# Side-chain substitutions in a minibinder against a TIGR02444 family protein

The target is a TIGR02444 family protein from an endosymbiont of Galathealinum brachiosum.

Target sequence: MNRNLRLLFMDFPNSEFWNYSAQIWSLPEVETLCLNLQNNHAINVNILLYCYWIGAKKCILNEDDIQILLDTAQPWQTIIAPLRDSRKMMQQHLVAMPANMRKQTVFNINEMEINAEHMTQIALEKALNLENITPYKNHNDIECSFNNVKIYLDSLENETTIDEITRQIIELHMAIFQDKEAVQVATMSCI

Starting binder sequence: MTKEEFYEIYKQAFIAHMDYADAGKPFTKEVFEEELIKHGLTPEEIKENEPELRFRVRPSGEFV

In silico complex, binder last:
């Protein structure tokens, strides 16, 4: 391996949240649904996945928890957004450059972007003491996850699109849990 | 397989997805897996590493 590949080949500490996110991301339709929410409704996908991760532990987040997550993620969004924009410009041929240089540069930017997403998840994982997060013992993971996502959505200032966002979240729930009936019960009757 | 060998295979799969995008061709899950096999992963290794590979190579082919 040359030295440039070693600089891009980062060793991250083990992260339960990252491992969870990668597993969820590999499920059919989840990537597309998450990116639609990000691109059309300014949803922070890392906070969204965090909500599902805590729901999988049968725990619920409150408003103060969400505020801590928002504050933790914000500096990393400031780093990620320019990287994403630069990658998109080069992917769309918006700058003139030789094709091999373009592809290598896009690869390098994508690696920096993914590494910044990984650092964001490590920061979020450390932002709350999981021992202090409220157990929701009489509810299943589907119900807990929906509650957590709804608390996050309520923290956003985009009130005029909340019904559309909720519909897309229900689709995402179905893709993640792969049980349409259980999702319908959980989202209609309890949280 | 070494970490460096795995990374090189992943890099080649990423470059292939850009080649497909440049050609206006869809980069399906099947094509992604074919590229990984072409560059030296077995089907078992793909299955073992699929979540991480999917997170790093965005097989949708869509600009985000």
């Amino acid at each position: 391996m040359n030295r440039n590949l070693r600089l891009l080949f980062m060793d991250f500490p083990n992260s339960e949240f990252w491992n969870y996110s990668a597993q969820i991301w590999s499920l059919p339709e989840v990537e597309t649904l998450c990116l639609n929410l990000q691109n059309n409704h300014a949803i922070n996908v890392n906070i969204l996945l965090y909500c599902y991760w805590i729901g999988a532990k049968k725990c619920i987040l409150n408003e103060d928890d969400i505020q801590i997550l928002l504050d933790t993620a914000q500096p990393w969004q400031t780093i990620i957004a320019p990287l994403r924009d630069s990658r998109k410009m080069m992917q769309q041929h918006l700058v003139a450059m030789p094709a091999n240089m373009r592809k290598q540069t896009v690869f390098n930017i994508n690696e920096m972007e993914i590494n910044a997403e990984h650092m964001t998840q490590i920061a979020l994982e450390k932002a709350l003491n999981l021992e202090n997060i409220t157990p929701y013992k009489n509810h299943n993971d589907i119900e807990c996850s929906f509650n957590n996502v709804k608390i996050y959505l309520d923290s956003l200032e985009n009130e005029t699109t909340i019904d559309e966002i909720t519909r897309q979240i229900i689709e995402l729930h179905m893709a993640i849990f792969q049980d349409k009936e259980a999702v319908q019960v959980a989202t209609m009757s309890c949280i | 397989m070494t970490k460096e060998e795995f990374y090189e295979i992943y890099k080649q799969a990423f470059i292939a997805h850009m080649d497909y995008a440049d050609a206006g061709k869809p980069f399906t899950k099947e094509v992604f897996e074919e590229e990984l096999i072409k560059h030296g992963l077995t089907p078992e290794e793909i299955k073992e590493n699929e979540p991480e590979l999917r997170f790093r190579v965005r097989p949708s082919g869509e600009f985000v």

All structures and binding effects here are computed predictions, not experimental measurements.

## Helices 1 and 3

The first mutant is R56W/R58H/V64E. In the starting design, our initial baseline, binder Arg56 forms a salt bridge with target Glu111, makes a backbone hydrogen bond with Asn110 and touches Ile114. Binder Arg58 lies near the like-charged target Arg87, and Val64 rests against target Leu35. Predicted binding is reduced. In a shifted pose, Trp56 meets target Phe9 and Ile114, His58 meets target Glu31, and Glu64 has no stable partner. The lost salt bridge may matter, but the substitutions cannot be separated.

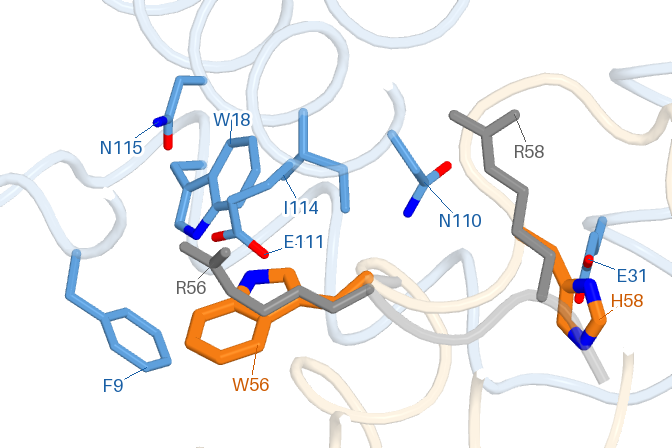
R56W and R58H near target Phe9, Glu31, Glu111 and Ile114, with old side chains gray, new ones orange and target residues blue. Here and below, any dashes link polar atoms that lie close in one sampled model; the discussion ignores those that don't recur across predictions.

F14W/I15T/M18S alters helix 1, where Phe14 contacts target Val106, Phe107 and Asn110, Ile15 contacts target Lys103, and Met18 spans target Lys103 and Val106. Predicted binding is essentially unchanged. Trp14 keeps the same partners, Thr15 moves to target Phe107, and Ser18 hydrogen-bonds to target Gln91. New polar contacts may offset those lost as the binder shifts, including the salt bridge from Asp22 to target Arg102.

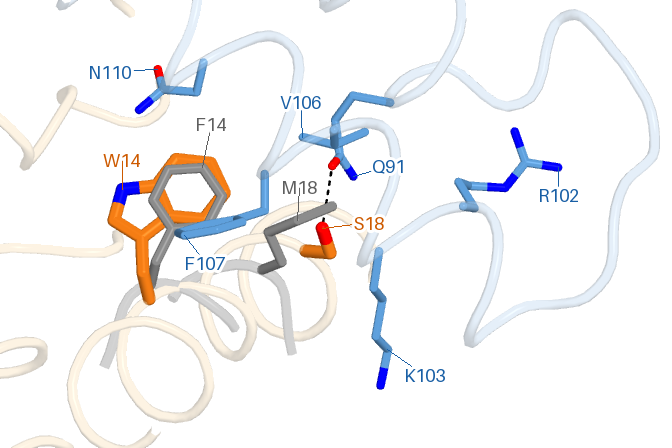
F14W and M18S beside target Gln91, Lys103, Val106, Phe107 and Asn110.

R54L replaces a helix 3 arginine that only grazes target Trp25, Ser26 and Glu31. The substitution is predicted to be neutral. Leu54 settles against target Ser26, a contact that apparently adds little.

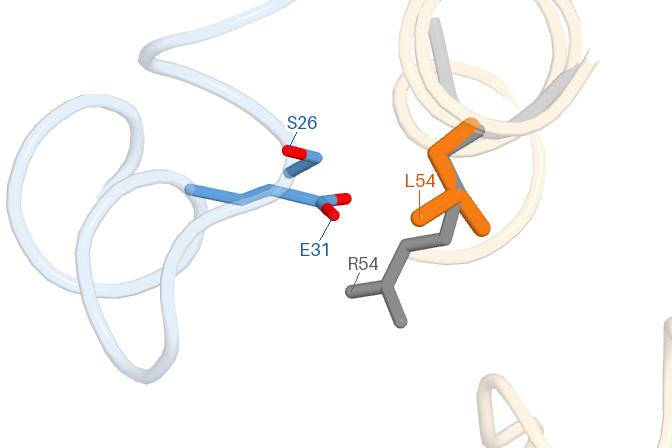
R54L with target Ser26 and Glu31.

M18F puts an aromatic ring where the flexible methionine meets target Lys103 and Val106. The modelled interaction gets weaker. Phe18 additionally reaches target Gln91 and Arg102, but the binder moves, breaking the salt bridge from Asp22 to target Arg102 and the backbone hydrogen bond between Arg56 and target Asn110. Accommodating the ring seems to cost more than it returns in this sequence.

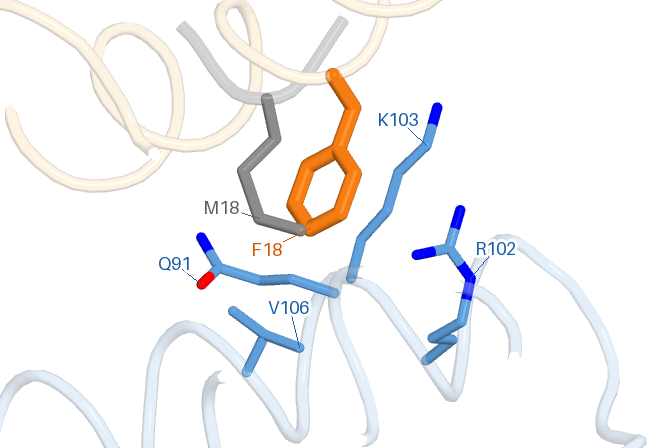
M18F among target Gln91, Arg102, Lys103 and Val106.

M18W places a still larger ring at the same methionine site, beside target Lys103 and Val106. Predicted affinity falls. The tryptophan reaches the same residues as phenylalanine did and also displaces the binder, suggesting that broader contact need not mean a better fit.

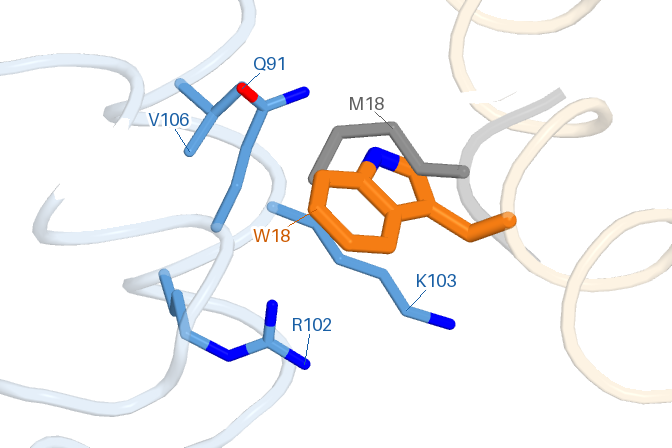
M18W among target Gln91, Arg102, Lys103 and Val106.

D22L/F55L/V64E changes separate parts of the binder. Asp22 pairs with target Arg102 and Lys103, Phe55 nestles among target Trp18, Ser21, Ala22 and Trp25, and Val64 touches target Leu35. The combination is predicted to be deleterious. Leu22 trades the salt bridges for contact with target His93, Leu55 no longer reaches target Ser21, and Glu64 only skims the surface. Lost charge pairing and reduced packing could both contribute.

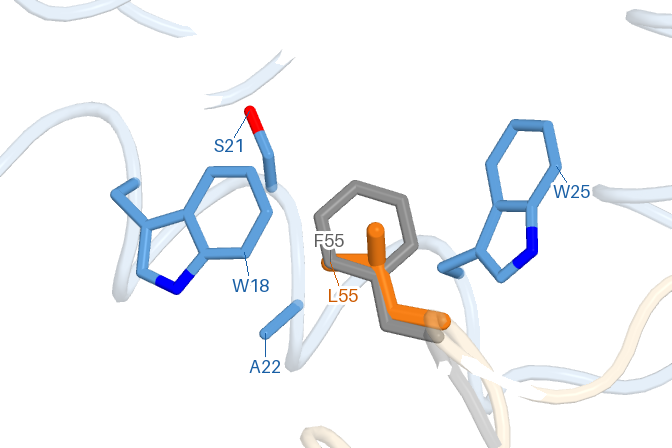
F55L against target Trp18, Ser21, Ala22 and Trp25.

R54T puts a short polar side chain in place of the arginine that brushes target Trp25, Ser26 and Glu31. Predicted affinity holds steady. Thr54 contacts target Ala22, Trp25 and Ser26, while the pose shifts and binder Lys3 loses its salt bridge to target Asp11. Together with R54L, this suggests a tolerant position.

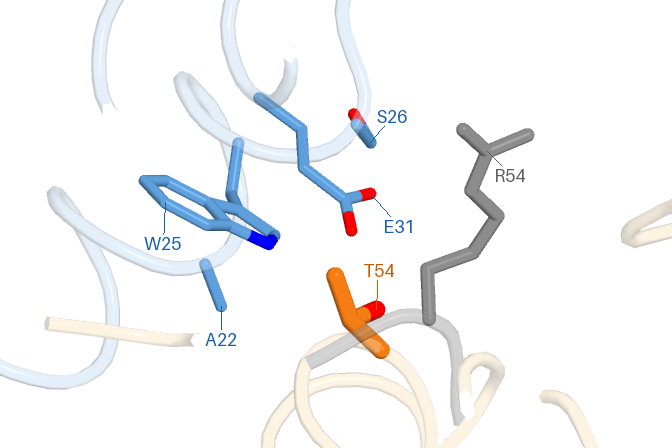
R54T near target Ala22, Trp25, Ser26 and Glu31.

K11R exchanges a helix 1 lysine that hydrogen-bonds to target Gln104 and lies against Phe107. Predicted binding is unchanged. Arg11 preserves both interactions and adds target Leu5. Either long, positively charged side chain appears able to do the job.

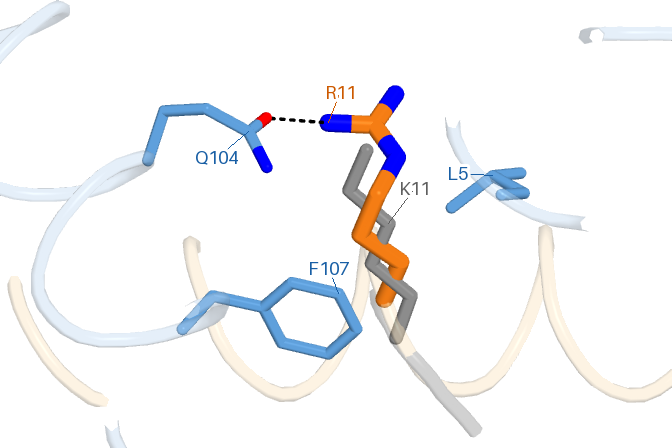
K11R with target Leu5, Gln104 and Phe107.

F55I replaces the ring seated among target Trp18, Ser21, Ala22 and Trp25 with a branched aliphatic group. The modelled interaction is about as strong as before. Ile55 gives up target Ser21 but gains Ile114, so this hydrophobic site probably does not require an aromatic partner.

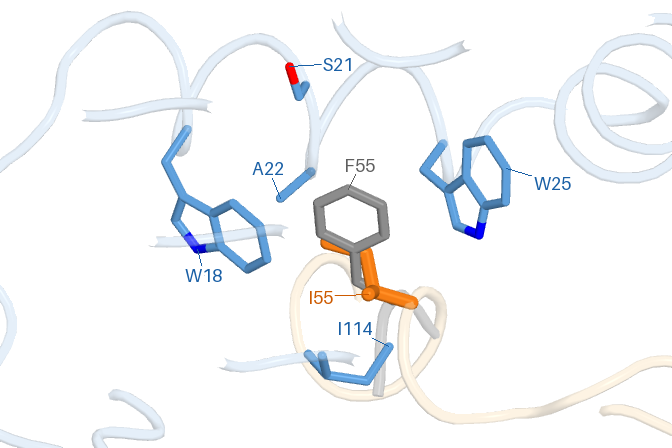
F55I among target Trp18, Ser21, Ala22, Trp25 and Ile114.

P51A removes a helix 3 proline that touches target Ala22, Gln23 and Ser26. The predicted effect is neutral. Ala51 retains only target Ala22, which implies that the proline's other contacts are dispensable.

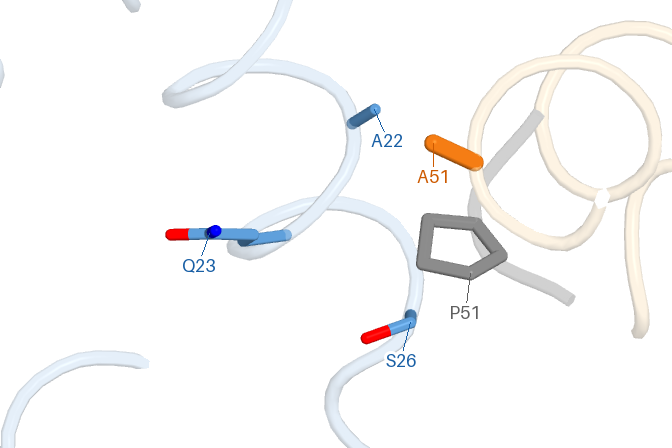
P51A beside target Ala22, Gln23 and Ser26.

F14M/M18R/F55D changes hydrophobic residues on both helices. Binder Phe14 and Met18 cover the target surface around Val106, while Phe55 faces target Trp18 and Trp25. Predicted affinity falls sharply, and the starting design remains the baseline. No reliable bound arrangement emerges, so the new contacts cannot be read. Introducing charges into nonpolar contacts is a plausible cause, since charged groups are costly to strip of water.

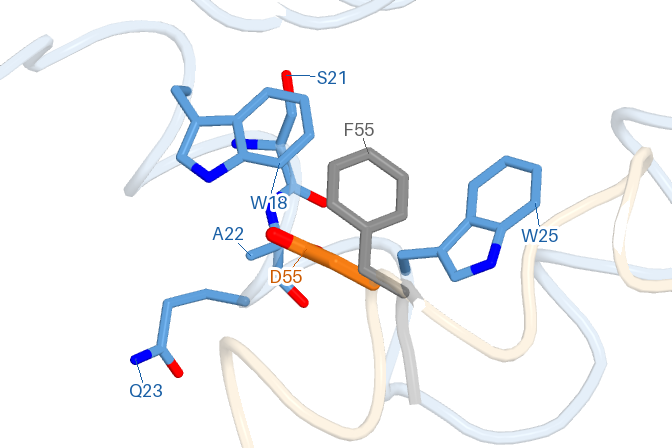
F55D, with the mutant overlaid on the baseline pose, near target Trp18, Ala22 and Trp25.

Y10F/M18F/R54L joins two earlier substitutions with the removal of a hydroxyl. Binder Tyr10 lies against target Phe107 and hydrogen-bonds to Glu111, Met18 touches target Lys103 and Val106, and Arg54 sits loosely near target Ser26. Predicted binding is improved, and this mutant becomes the baseline.

The binder repositions, with Phe10 against target Phe9 and Phe107, Phe18 against target Gln91, Arg102, Lys103 and Val106, and Leu54 against target Ser26. Binder Phe6 now reaches target Leu5 and Phe9, and Met1 reaches target Arg3. Because M18F alone is predicted to be deleterious and R54L neutral, one inference is that Y10F permits a pose that suits Phe18. Y10F is not tested alone, however, so the credit belongs to the combination.

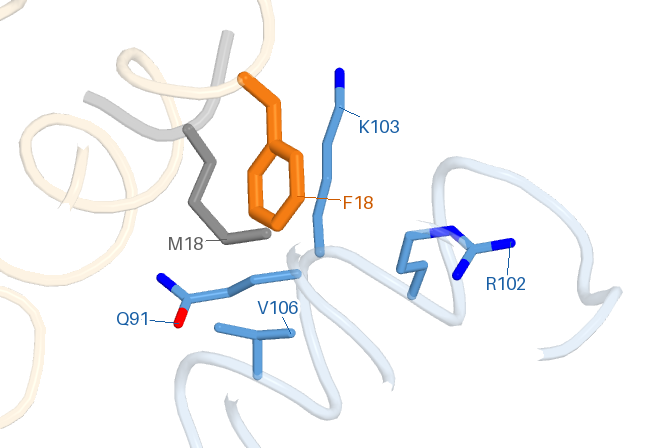
M18F within the triple mutant, with target Gln91, Arg102, Lys103 and Val106.

## The N-terminus and the face of helix 3

M1R replaces the binder's first residue, which now leans on target Arg3. The modelled interaction gets weaker. Arg1 finds no lasting partner, binder Phe6 loses target Leu8 and Phe9, and Glu45 loses target Arg3. Repulsion between the arginines may loosen this end of the interface.

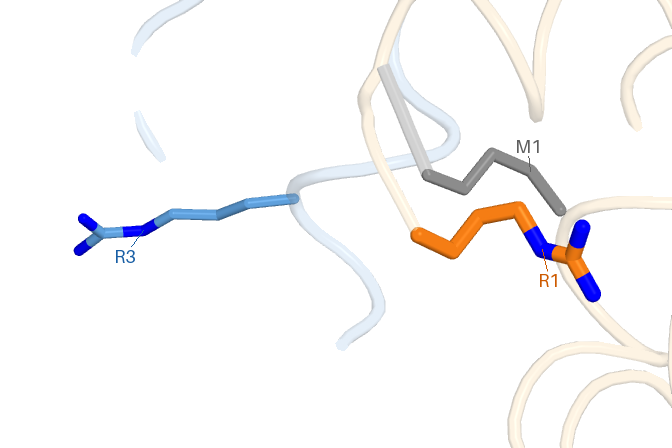
M1R near target Arg3.

F55V/R56W/S60Y reworks helix 3. In the baseline, Phe55 sits against target Trp18 and Trp25, Arg56 engages target Phe9, Asn110, Glu111 and Asn115, and Ser60 hydrogen-bonds to target Asn110. Predicted binding is greatly reduced. Val55 no longer reaches target Ser21 or Trp25. Trp56 keeps the backbone hydrogen bond but loses the salt bridge to target Glu111 and the hydrogen bond to Asn115, while Tyr60 lets go of target Asn110. These losses probably add up, though their shares are unknown.

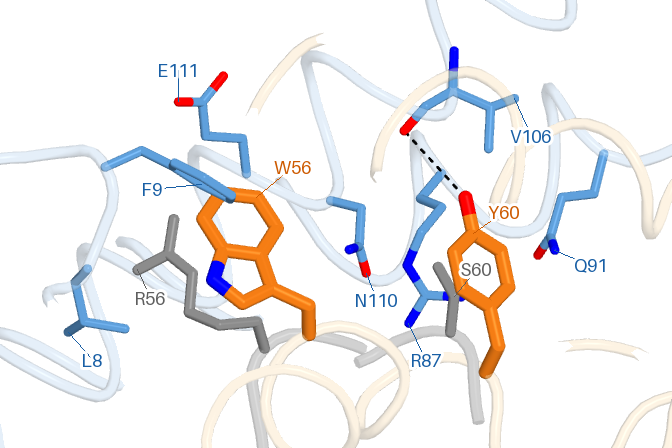
S60Y and R56W with target Phe9, Arg87, Asn110 and Glu111.

F55E changes only the phenylalanine lodged among target Trp18, Ser21, Ala22 and Trp25. It is predicted to be strongly deleterious. Glu55 retains just target Trp18 and Ala22, and binder Arg58 loses its salt bridge to target Glu117. Given that isoleucine is tolerated in the starting sequence, the likely problem is a carboxylate in nonpolar surroundings more than the missing ring.

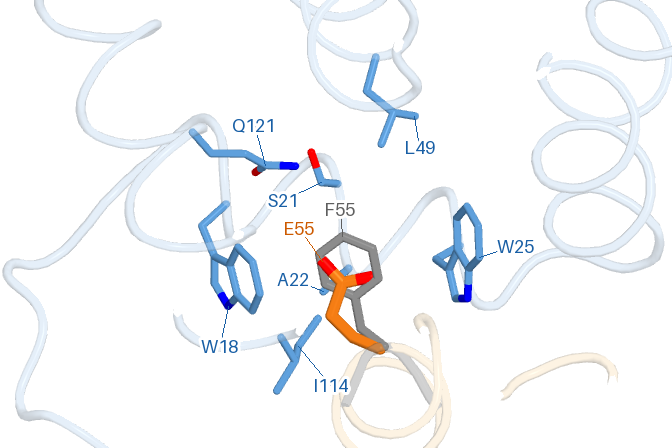
F55E among target Trp18, Ala22, Trp25, Leu49 and Ile114.

## Helix 2 and the C-terminal region

E33K reverses the charge of a helix 2 glutamate that has no consistent contact with the target. Predicted affinity rises, and the substitution joins the baseline. Lys33 has no steady partner either. Elsewhere, binder Lys29 gains a salt bridge to target Glu31 and Met1 meets target Leu8, while Leu54 leaves target Ser26. An indirect electrostatic effect is possible, but no contact at position 33 explains the result.

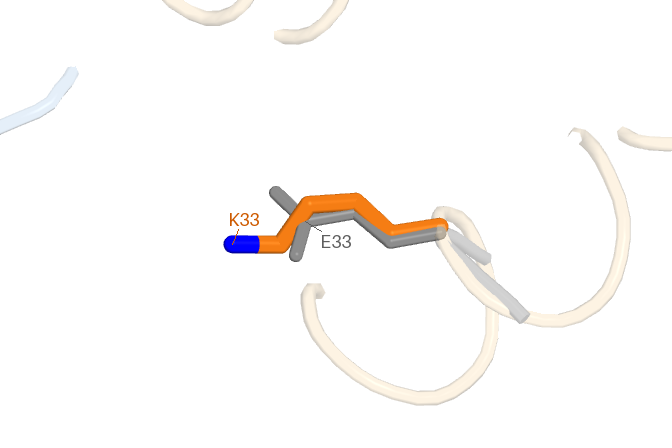
E33K, with no target residue near enough to be shown.

E62I substitutes a hydrophobic residue for a loop glutamate that just brushes target Leu35. The modelled interaction gets stronger, and E62I is carried forward. Ile62 itself only grazes target Gln91, but binder Ser60 gains a backbone hydrogen bond with that glutamine. The loop may settle more favorably, although the explanation is uncertain because other contacts disappear, including the salt bridge from Lys29 to target Glu31.

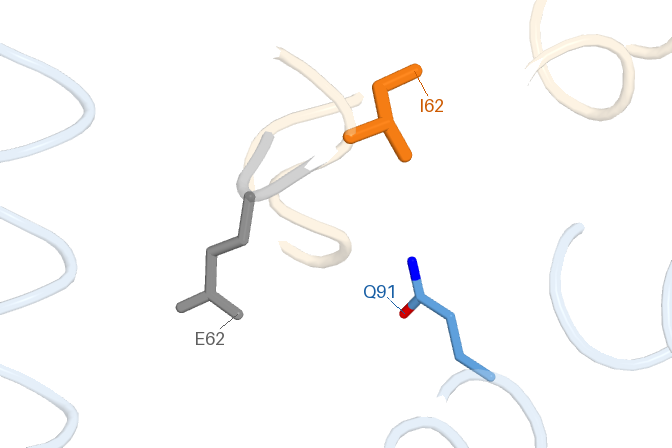
E62I near target Gln91, with the previous binder overlaid on the new pose.

R58F replaces a helix 3 arginine that now lies along target Trp25 and Ile114, hydrogen-bonds to Asn46 and forms a salt bridge with Glu117. Predicted binding is about the same, so the baseline keeps Arg58. Phe58 contacts target Trp25, Ile114 and Glu117 without the polar bonds, suggesting that its nonpolar surface compensates for them.

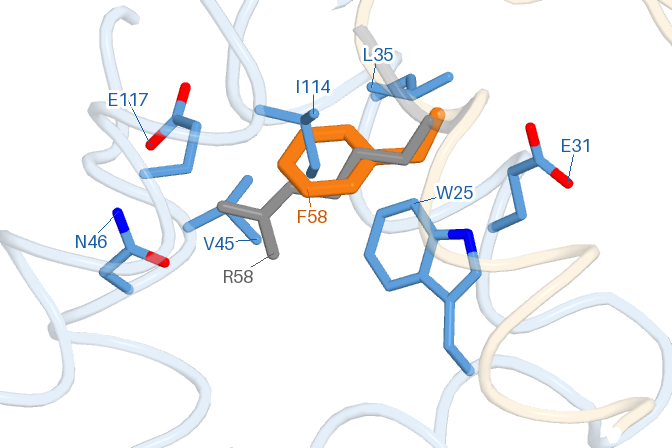
R58F with target Trp25, Asn46, Ile114 and Glu117.

## The whole interface

The best design carries Y10F/M18F/E33K/R54L/E62I. Its predicted binding is greatly improved over the start, and its interface is modelled with confidence.

Final binder sequence: MTKEEFYEIFKQAFIAHFDYADAGKPFTKEVFKEELIKHGLTPEEIKENEPELLFRVRPSGIFV

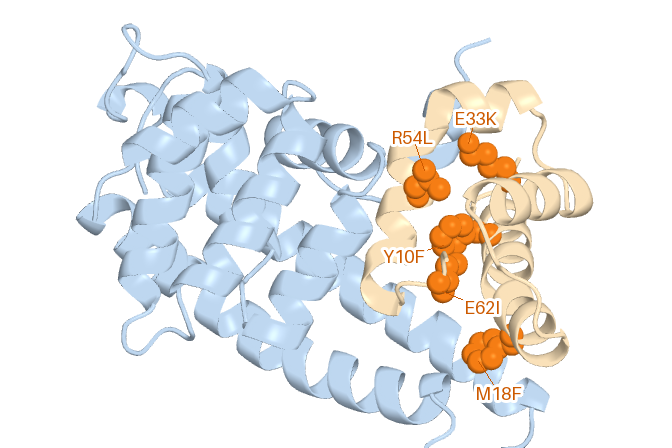
The final complex, with the target pale blue, the binder pale orange and the side chains that differ from the start as orange spheres.

On helix 1, the predictions favor an aromatic face in which Phe10, Phe14 and Phe18 cover target Phe107, Val106 and their neighbors. Polar residues border it: Lys3 pairs with target Asp11, Lys11 with target Gln104, His17 with target Gln91, and Asp19 with target Lys103. A ring at binder position 18 is favored only within Y10F/M18F/R54L, and is disfavored as a lone change.

On helix 3, they favor a sizeable hydrophobic residue at position 55, such as phenylalanine or isoleucine, against target Trp18 and Trp25. Arg56 and Ser60 supply polar bonds around target Asn110 and Glu111 and seem worth keeping, although neither is tested alone. Binder positions 51, 54 and 58 tolerate the single substitutions tried. Outside the main contacts, lysine at 33 and isoleucine at 62 are preferred to glutamate.

The predictions argue against arginine at binder position 1, against combinations that strip the salt bridge from Arg56, and most clearly against a negative charge at position 55.